Side-chain substitutions in a minibinder against azurin

The target was bacterial azurin: MRKFLLALSLSVLAMPLFAKDVTINGNDQMQFDVSEIKVKAGEEIKLTLNHTGKLPKNVMGHNVVVLALGTDSKAFAQAAQKAKDNDYIPAGSDAVIAHTKIIGGGESDTISFTIDKAGTYDFICSFPGHSFIMKGTIVVE

The starting minibinder had this sequence: SYAYRRALRKIFRLLGKVLREDFEGVERELEEIRREIRDKVPEERKDLLYAILETVKKAYEALKQ

Predicted starting complex, target first:
């Protein structure tokens, strides 16, 4: 009685790169040029903020702050005004998924992050007063 | 509210003027807008308007010299 042993070949599949490149421009008019970003859950997000203006970061500074689901973005922005010494990010906040540095005219900053839970996430500039205009959403599906 | 939106419109108009380096009357307009916020805008909305107005003042000071 011959026993045939089938060797199971395990092919290592190369995982595709899931990165989504996102560019946001912030200007001296206190504007972002993007208000909505759509991504898939678990997709790596490579977000670049460019400051297209000329004013320095202590005058017209911009960041991108990505907030956790259910964060009151107005309350966060009010607390952020008091966090000058921490790039306008309140210390010990659990509300921040990811953030760029504060940058000034002609500068850029790139961050990478992932969001696993589907939902609509707010992003803002937390520099004092900017979040009223400089805001948008990341829609995770 | 009407007062909040009116003040905000004036602030952004003044920012545009400053960015064009049209400095005539900017200090007067800054003071006038600050008084309008104080007198007409609901208390809970003042802090963000003052913060934006401060950005305009700093932009003016930086561009003026």
């Amino acid at each position: 009685m011959r026993k045939f042993l089938l060797a199971l070949s395990l092919s290592v599949l190369a995982m595709p790169l899931f990165a989504k490149d996102v560019t946001i421009n912030g200007n001296d008019q206190m504007q972002f040029d993007v208000s909505e970003i759509k991504v898939k859950a678990g997709e790596e997000i490579k977000l670049t903020l460019n400051h297209t203006g000329k004013l320095p970061k202590n005058v017209m500074g911009h960041n991108v702050v990505v907030l956790a689901l259910g964060t009151d973005s107005k309350a966060f922005a009010q607390a952020a005004q008091k966090a000058k010494d921490n790039d306008y990010i309140p210390a010990g906040s659990d509300a921040v998924i990811a953030h760029t540095k504060i940058i000034g005219g002609g500068e850029s900053d790139t961050i990478s992050f992932t969001i696993d839970k589907a939902g609509t996430y707010d992003f803002i500039c937390s520099f004092p007063g900017h979040s009223f205009i400089m805001k948008g959403t990341i829609v995770v599906e | 509210s009407y007062a909040y939106r009116r003040a905000l419109r004036k602030i952004f108009r003044l920012l545009g003027k400053v960015l064009r380096e049209d400095f005539e009357g900017v200090e007067r307009e800054l003071e006038e807008i600050r008084r309008e916020i104080r007198d007409k805008v609901p208390e809970e909305r003042k802090d963000l308007l003052y913060a934006i107005l401060e950005t305009v003042k700093k932009a003016y000071e930086a561009l003026k010299q």

Every structure and outcome here came from computation, and no affinity was measured.

We began with A51W, in the binder's third helix, where Ala51 rested against azurin's Pro128. When it was introduced, the predicted complex was weaker. The tryptophan kept Pro128 and hydrogen-bonded to the target's Gln81, but binder Leu15 lost touch with the target's Met60. The bulky ring may have shifted the binder, and the starting design remained the parent sequence.

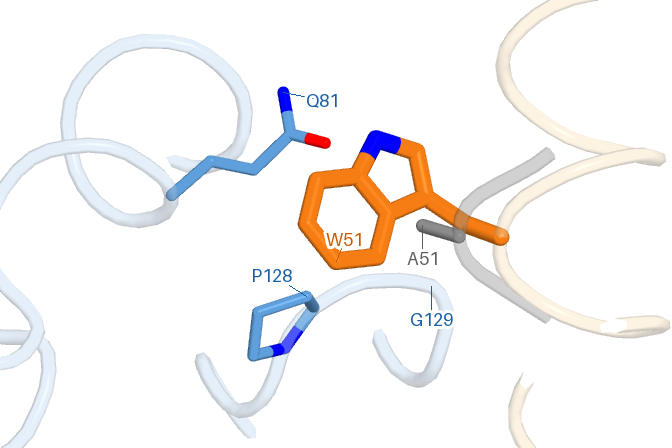
A51W is shown near azurin's Gln81, Pro128 and Gly129, with the old side chain gray, the new one orange and target residues blue. Dashes in these pictures mark polar contacts in a single prediction; the text goes by what most predictions agree on, which may be fewer bonds.

Round two tried Y4M in the first helix, where Tyr4 lay against azurin's Phe132. The prediction: a better binder. Methionine kept that contact, and its flexible, nonpolar chain perhaps fitted the ring more comfortably. Binder Arg45 also came close to the like-charged Lys74 of the target, but the variant still became the parent sequence.

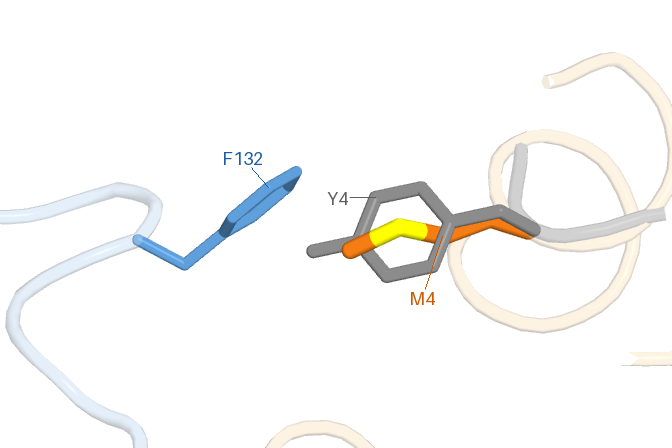
Y4M is shown beside azurin's Phe132.

Round three, M4Y+I52L, put tyrosine back beside azurin's Phe132 and altered a third-helix residue touching its Met30 and Gly129. The pair rendered the modelled binder less sticky and was dropped. Both positions kept their partners, and binder Arg45 moved away from the target's Lys74, so the contacts offered no explanation. Undoing Y4M could have been enough; leucine's own effect was not isolated.

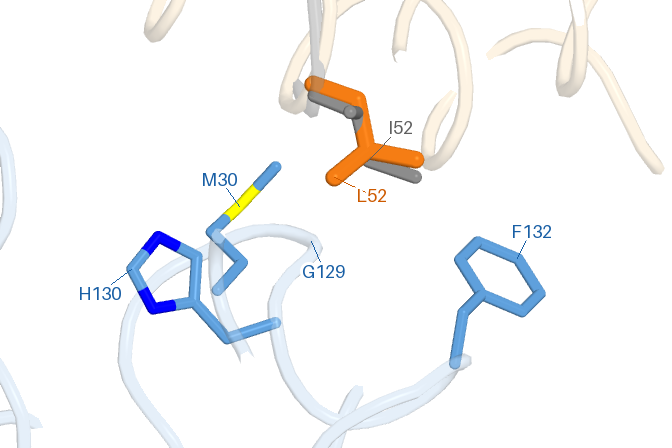
I52L is shown among azurin's Met30, Gly129, His130 and Phe132.

Round four took that same isoleucine, against azurin's Met30 and Gly129, and made I52A. Afterward, the binder was predicted to hold on more tightly than the parent sequence. Alanine touched only Gly129, but binder Leu15 now reached the target's Met30, Leu48 met its Ala77, and Glu44 formed a backbone hydrogen bond with its Gln78. A smaller side chain probably let the helices settle closer. I52A was carried forward.

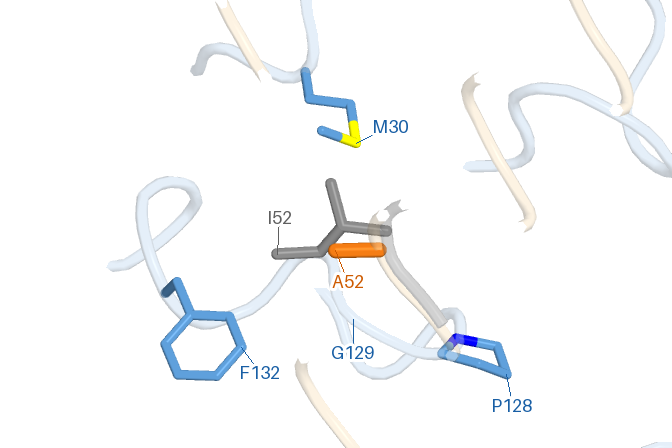
I52A is shown with azurin's Met30, Pro128, Gly129 and Phe132.

Round five combined L15Y+A52E. Leu15, in the first helix, touched azurin's Gln29, Met30 and Met60, while Ala52 sat on its Gly129. The variant's computed affinity came out far behind that of the parent sequence. No reliable bound arrangement emerged. A buried charge at 52 or a crowded ring at 15 could have been responsible.

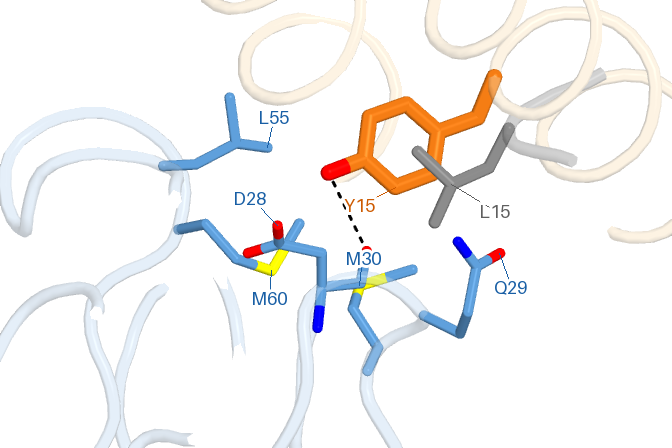
L15Y is shown near azurin's Gln29, Met30 and Met60.

In round six, A51Y+K58V changed two third-helix residues that lay against azurin's Pro128 and Val59, respectively. With both introduced, the predicted complex was far weaker, and the binder could not be placed with confidence. Given the earlier tryptophan, crowding at 51 seemed plausible, although the valine might have contributed.

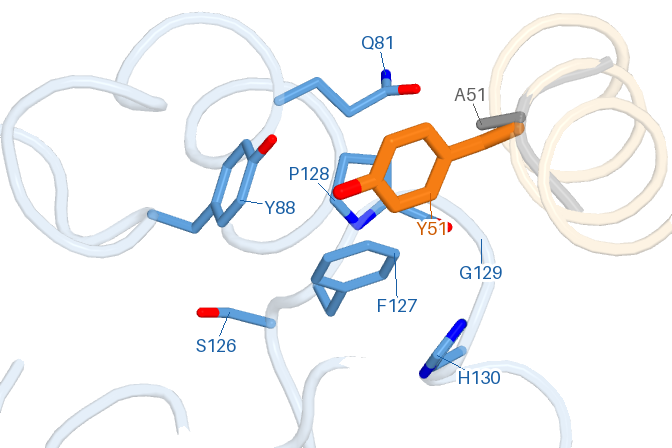
A51Y is laid onto the earlier design's pose, near azurin's Gln81, Phe127, Pro128 and Gly129.

Round seven tested L19T, at a first-helix position resting on azurin's Asp28 and Gln29. The computed result: no real change in binding. Threonine kept both contacts and hydrogen-bonded to Gln29, while binder Thr55 met the target's His130 and Glu21 formed a salt bridge with its Lys54. Such polar gains may merely have replaced interactions with water. Leu19 stayed.

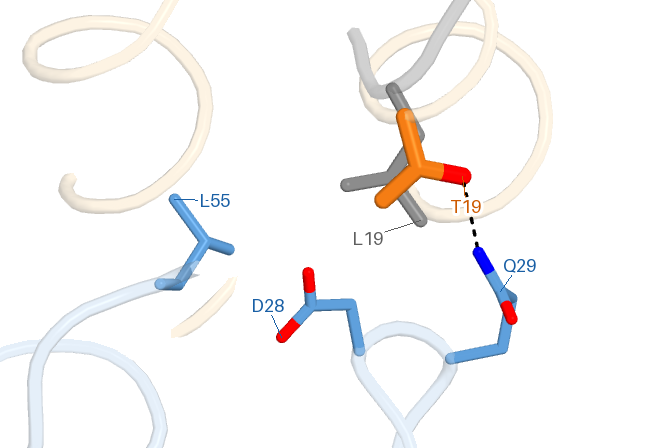
L19T is shown with azurin's Asp28, Gln29 and Leu55.

Round eight brought F12M+R45D. Phe12, in the first helix, lay against azurin's Met30 and Ile133, and Arg45, in the third, against its Lys74. Together the substitutions made the modelled binder stickier, and both joined the parent sequence. Met12 kept the same partners, and Asp45 formed a salt bridge with Lys74. Binder Leu8 gained the target's Ile133, while Leu15 and Thr55 lost its Met30. Relief of charge repulsion was a likely contributor, but neither substitution was tested alone.

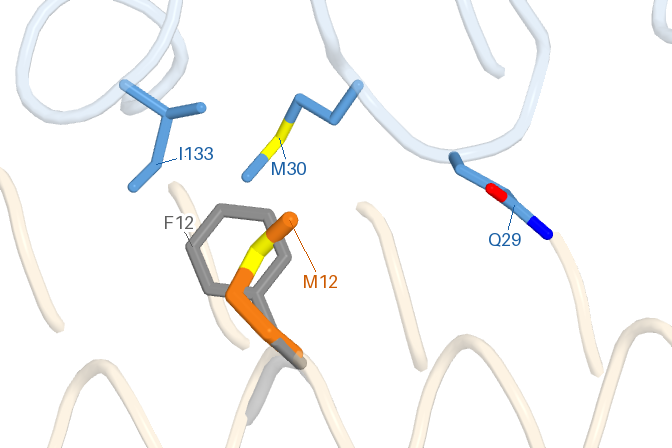
F12M is shown beside azurin's Gln29, Met30 and Ile133.

Round nine returned to the alanine on azurin's Pro128, with A51I. After this substitution, the binder was expected to hold on far more loosely than the parent sequence. There was no trustworthy arrangement to inspect. Isoleucine branches close to the backbone, and presumably could not fit where the helix passed the target's loop.

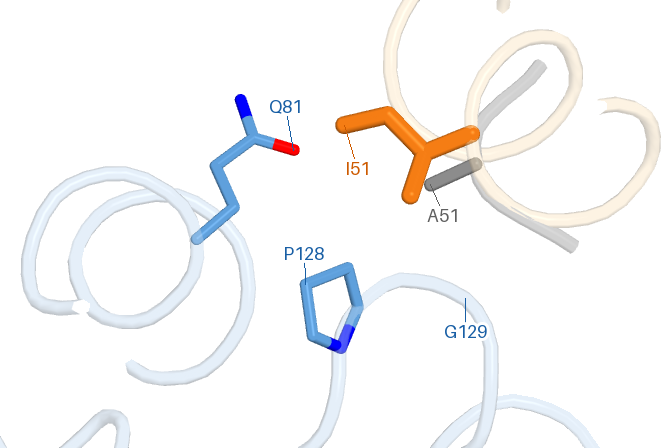
A51I is shown near azurin's Gln81, Pro128 and Gly129.

Round ten made L19R, replacing the leucine beside azurin's Asp28 and Gln29. Its predicted affinity came out even with the parent sequence, which was retained. Arginine kept both neighbours and hydrogen-bonded to Gln29, as did binder Met12 through a backbone interaction. This polar patch apparently accepted quite different side chains.

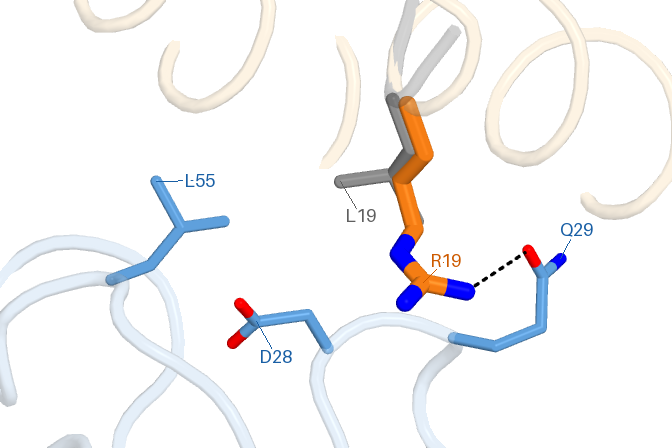
L19R is shown with azurin's Asp28, Gln29 and Leu55.

Round eleven paired D47E+A51G in the third helix, where Asp47 grazed azurin's Gln81 and Ala51 met its Pro128. When they were introduced, the modelled complex was about as tight, and neither was kept. Glu47 made a backbone hydrogen bond with Gln81, Gly51 only brushed the surface, and binder Leu48 reached the target's Gly129. Position 51 seemed to tolerate shrinking better than growing.

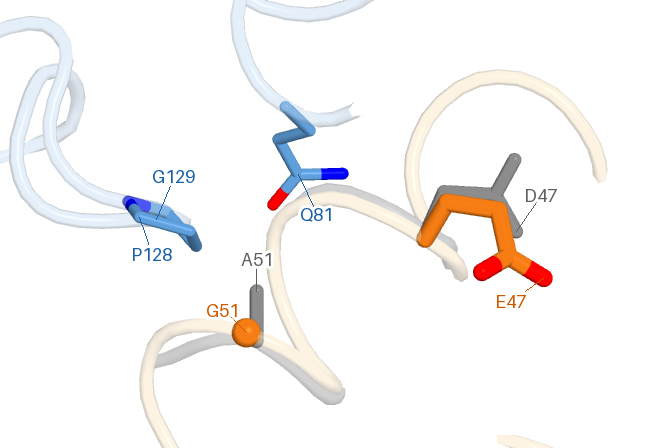
D47E+A51G is shown near azurin's Gln81, Pro128 and Gly129.

Round twelve tried K57R, at a third-helix lysine with no lasting target contact. The prediction: essentially unchanged binding. Arginine found no steady partner either, so exchanging one positive side chain for another probably made little difference to azurin. Lys57 stayed.

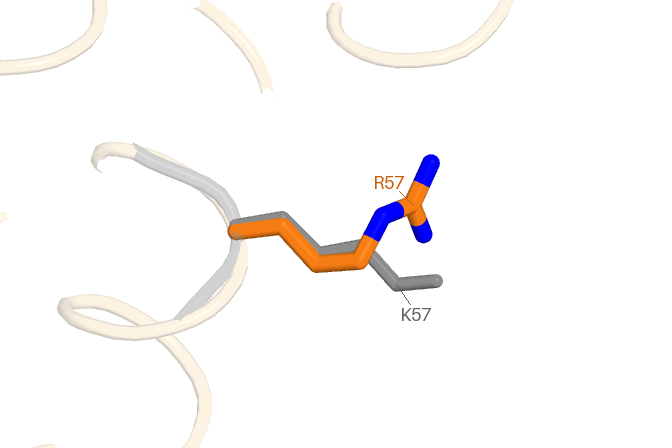
K57R is shown with no target residue close enough to draw.

Round thirteen, D45Y, replaced the aspartate paired with azurin's Lys74. This left the modelled binder no more or less sticky, and Asp45 was retained. Tyrosine gave up the salt bridge but lay against the target's Lys74 and Phe132. Perhaps packing compensated, or perhaps avoiding a positive charge here mattered more than supplying a negative one.

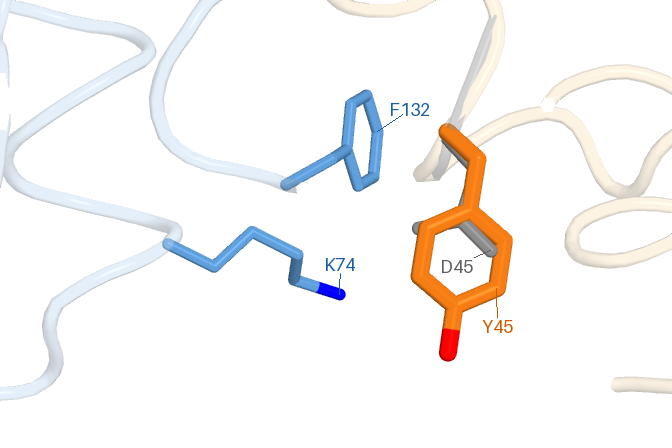
D45Y is shown beside azurin's Lys74 and Phe132.

In round fourteen, K58R altered a lysine that now only skimmed azurin's Asn58 and Val59. Afterward, the binder was predicted to hold on about as tightly as the parent sequence. Arginine made the same glancing contacts, probably too slight to matter, and was not adopted.

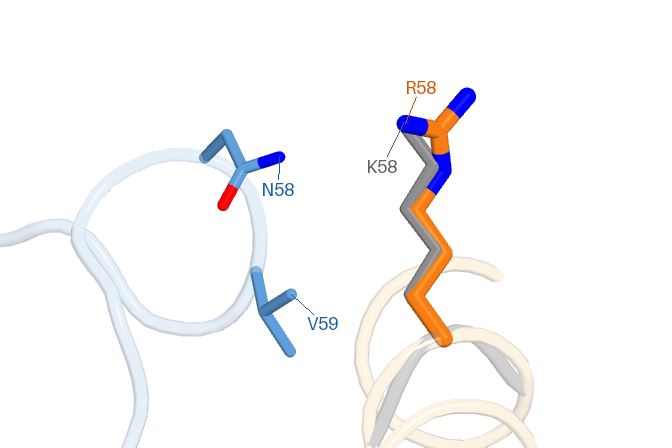
K58R is shown near azurin's Asn58 and Val59.

Round fifteen tested M12D, where methionine rested on azurin's Met30 and Ile133. The computed affinity came out level with the parent sequence. Aspartate lost those nonpolar contacts but hydrogen-bonded to the target's Gln29, and binder Asp45 gained contact with its Phe132. The new interactions may have offset the lost packing. Met12 stayed.

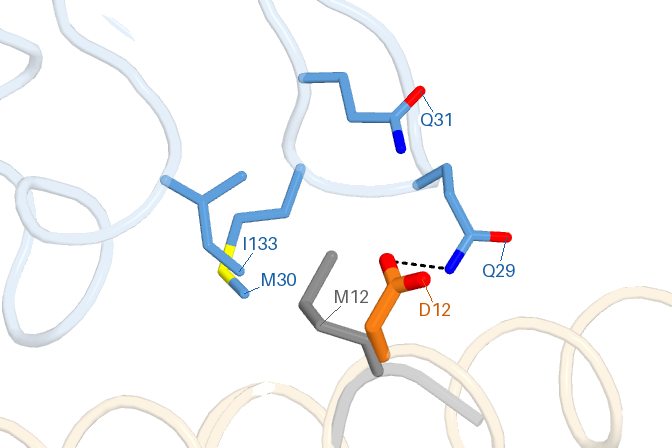
M12D is shown among azurin's Gln29, Met30, Gln31 and Ile133.

Round sixteen combined L19S+A51I, changing the leucine on azurin's Asp28 and Gln29 and the alanine on its Pro128. With these introduced, the predicted complex was far weaker. Serine kept only Gln29, and isoleucine still touched Pro128. However, binder Glu44 lost its hydrogen bond with the target's Gln78, and Leu48 left its Ala77 and Gln81. Since A51I alone had been very damaging, it was the likelier cause, perhaps by wedging the third helix away.

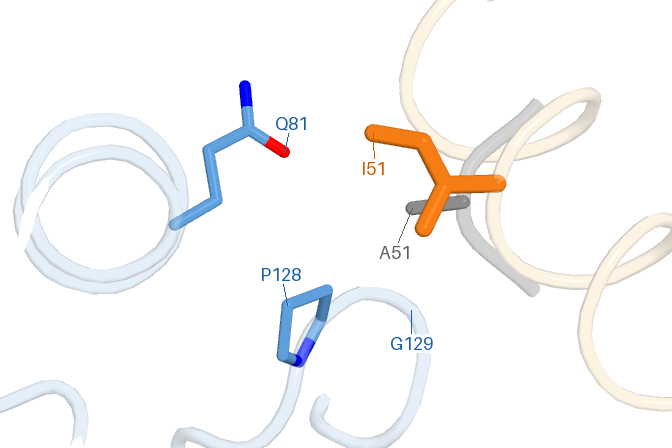
A51I is shown beside azurin's Gln81, Pro128 and Gly129.

Round seventeen made A3G+K57R, in the first and third helices, where neither original residue steadily touched azurin. The pair left the modelled binder about as sticky as before and was set aside. Neither new residue engaged the target, which probably explained the indifference.

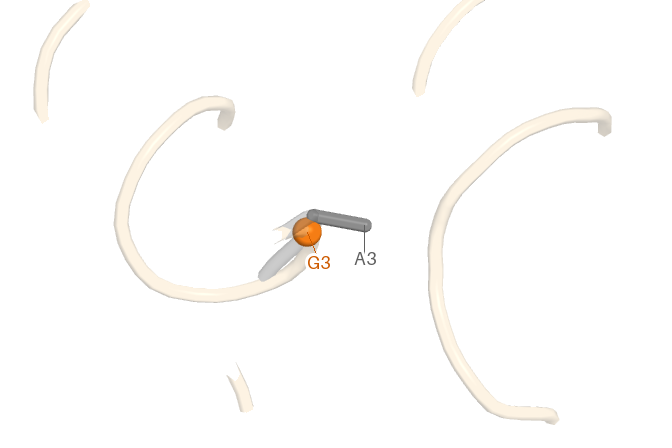
A3G is shown with no target residue near enough to draw.

Round eighteen tried M12L+L48Y. Met12 touched azurin's Met30 and Ile133, while Leu48, in the third helix, nestled among its Ala77, Gln78, Gln81 and Phe132. After these substitutions, the binder was expected to hold on more loosely than the parent sequence. Leu12 kept only Ile133, and Tyr48 only Phe132. Because position 12 had tolerated even aspartate, a poorly fitting ring at 48 was the stronger suspect, though it was never tested alone.

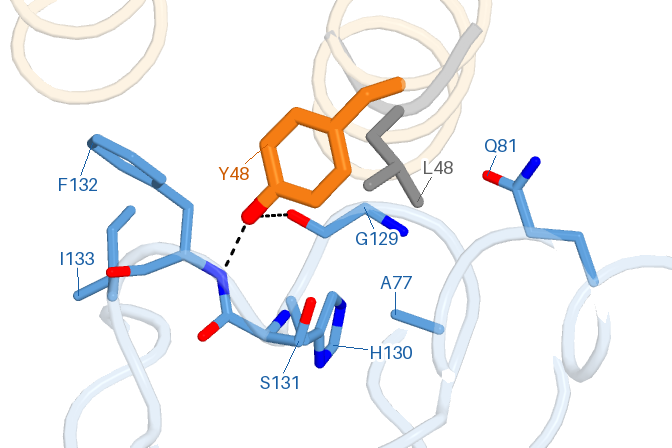
L48Y is shown among azurin's Ala77, Gln81, Gly129 and Phe132.

Round nineteen paired A51G+A62Y. Ala51 sat on azurin's Pro128, and Ala62, near the third helix's end, grazed its Leu55 and Val59. The predicted affinity came out even with the parent sequence, so neither was kept. Glycine made only faint contacts, while tyrosine lay across the target's Leu55, Pro56 and Val59. Binder Asp47 gained a backbone hydrogen bond with azurin's Gln81 and Leu48 reached its Gly129, but Lys58 approached its like-charged Lys84. Gains and costs may have cancelled.

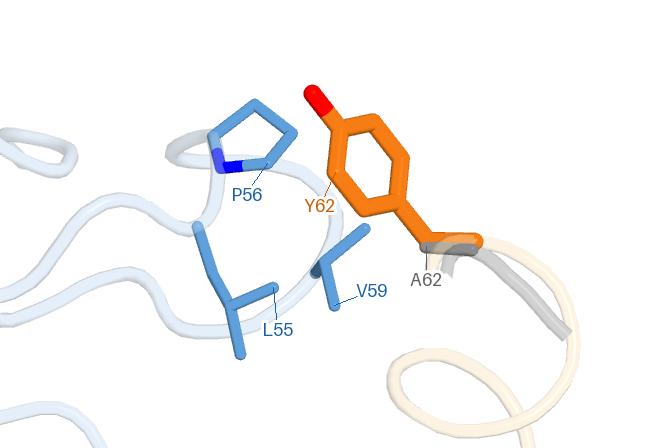
A62Y is shown beside azurin's Leu55, Pro56 and Val59.

The best design overall was the parent sequence established in round eight, carrying Y4M+F12M+R45D+I52A. It was predicted to bind far better than the start, with a confidently modelled interface.

Its sequence was: SYAMRRALRKIMRLLGKVLREDFEGVERELEEIRREIRDKVPEEDKDLLYAALETVKKAYEALKQ

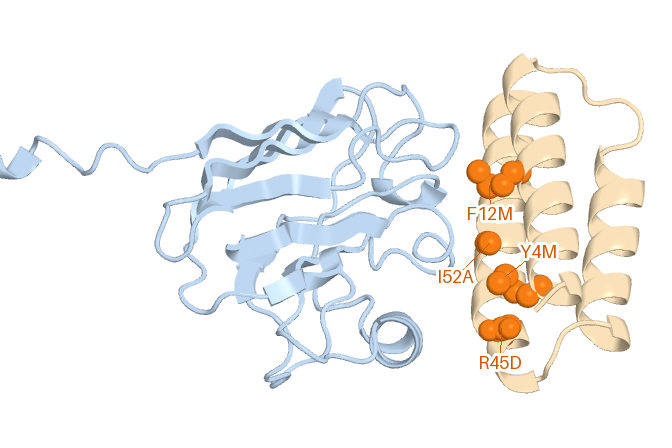
The whole final complex is shown with azurin pale blue, the binder pale orange and the side chains that differ from the start as orange spheres.

So what did azurin want from a binder? The predictions favored nonpolar side chains over its loops. Binder Met4, Leu8, Leu48 and Leu49 gathered around the target's Phe132, with methionine preferred to tyrosine at 4 and Leu48 also reaching the neighbouring target helix. Binder Met12 covered azurin's Met30 and Ile133, Leu15 and Thr55 met its Met60, and Leu63 touched its Leu55, although several of these positions were never varied. Opposite the target's Pro128 and Gly129, the predictions favored small residues, with alanine at both 51 and 52. Near its Lys74, binder Glu44 and Asp45 supplied complementary charge, though tyrosine served about equally at 45.

The predictions left room for polar alternatives at binder positions 12 and 19, and for arginine at 57 and 58, while extra hydrogen bonds did not reliably help. They argued most clearly against bulk at 51. More tentatively, because the evidence came from paired substitutions, they discouraged a positive charge at 45, glutamate at 52, and tyrosine at 15 or 48.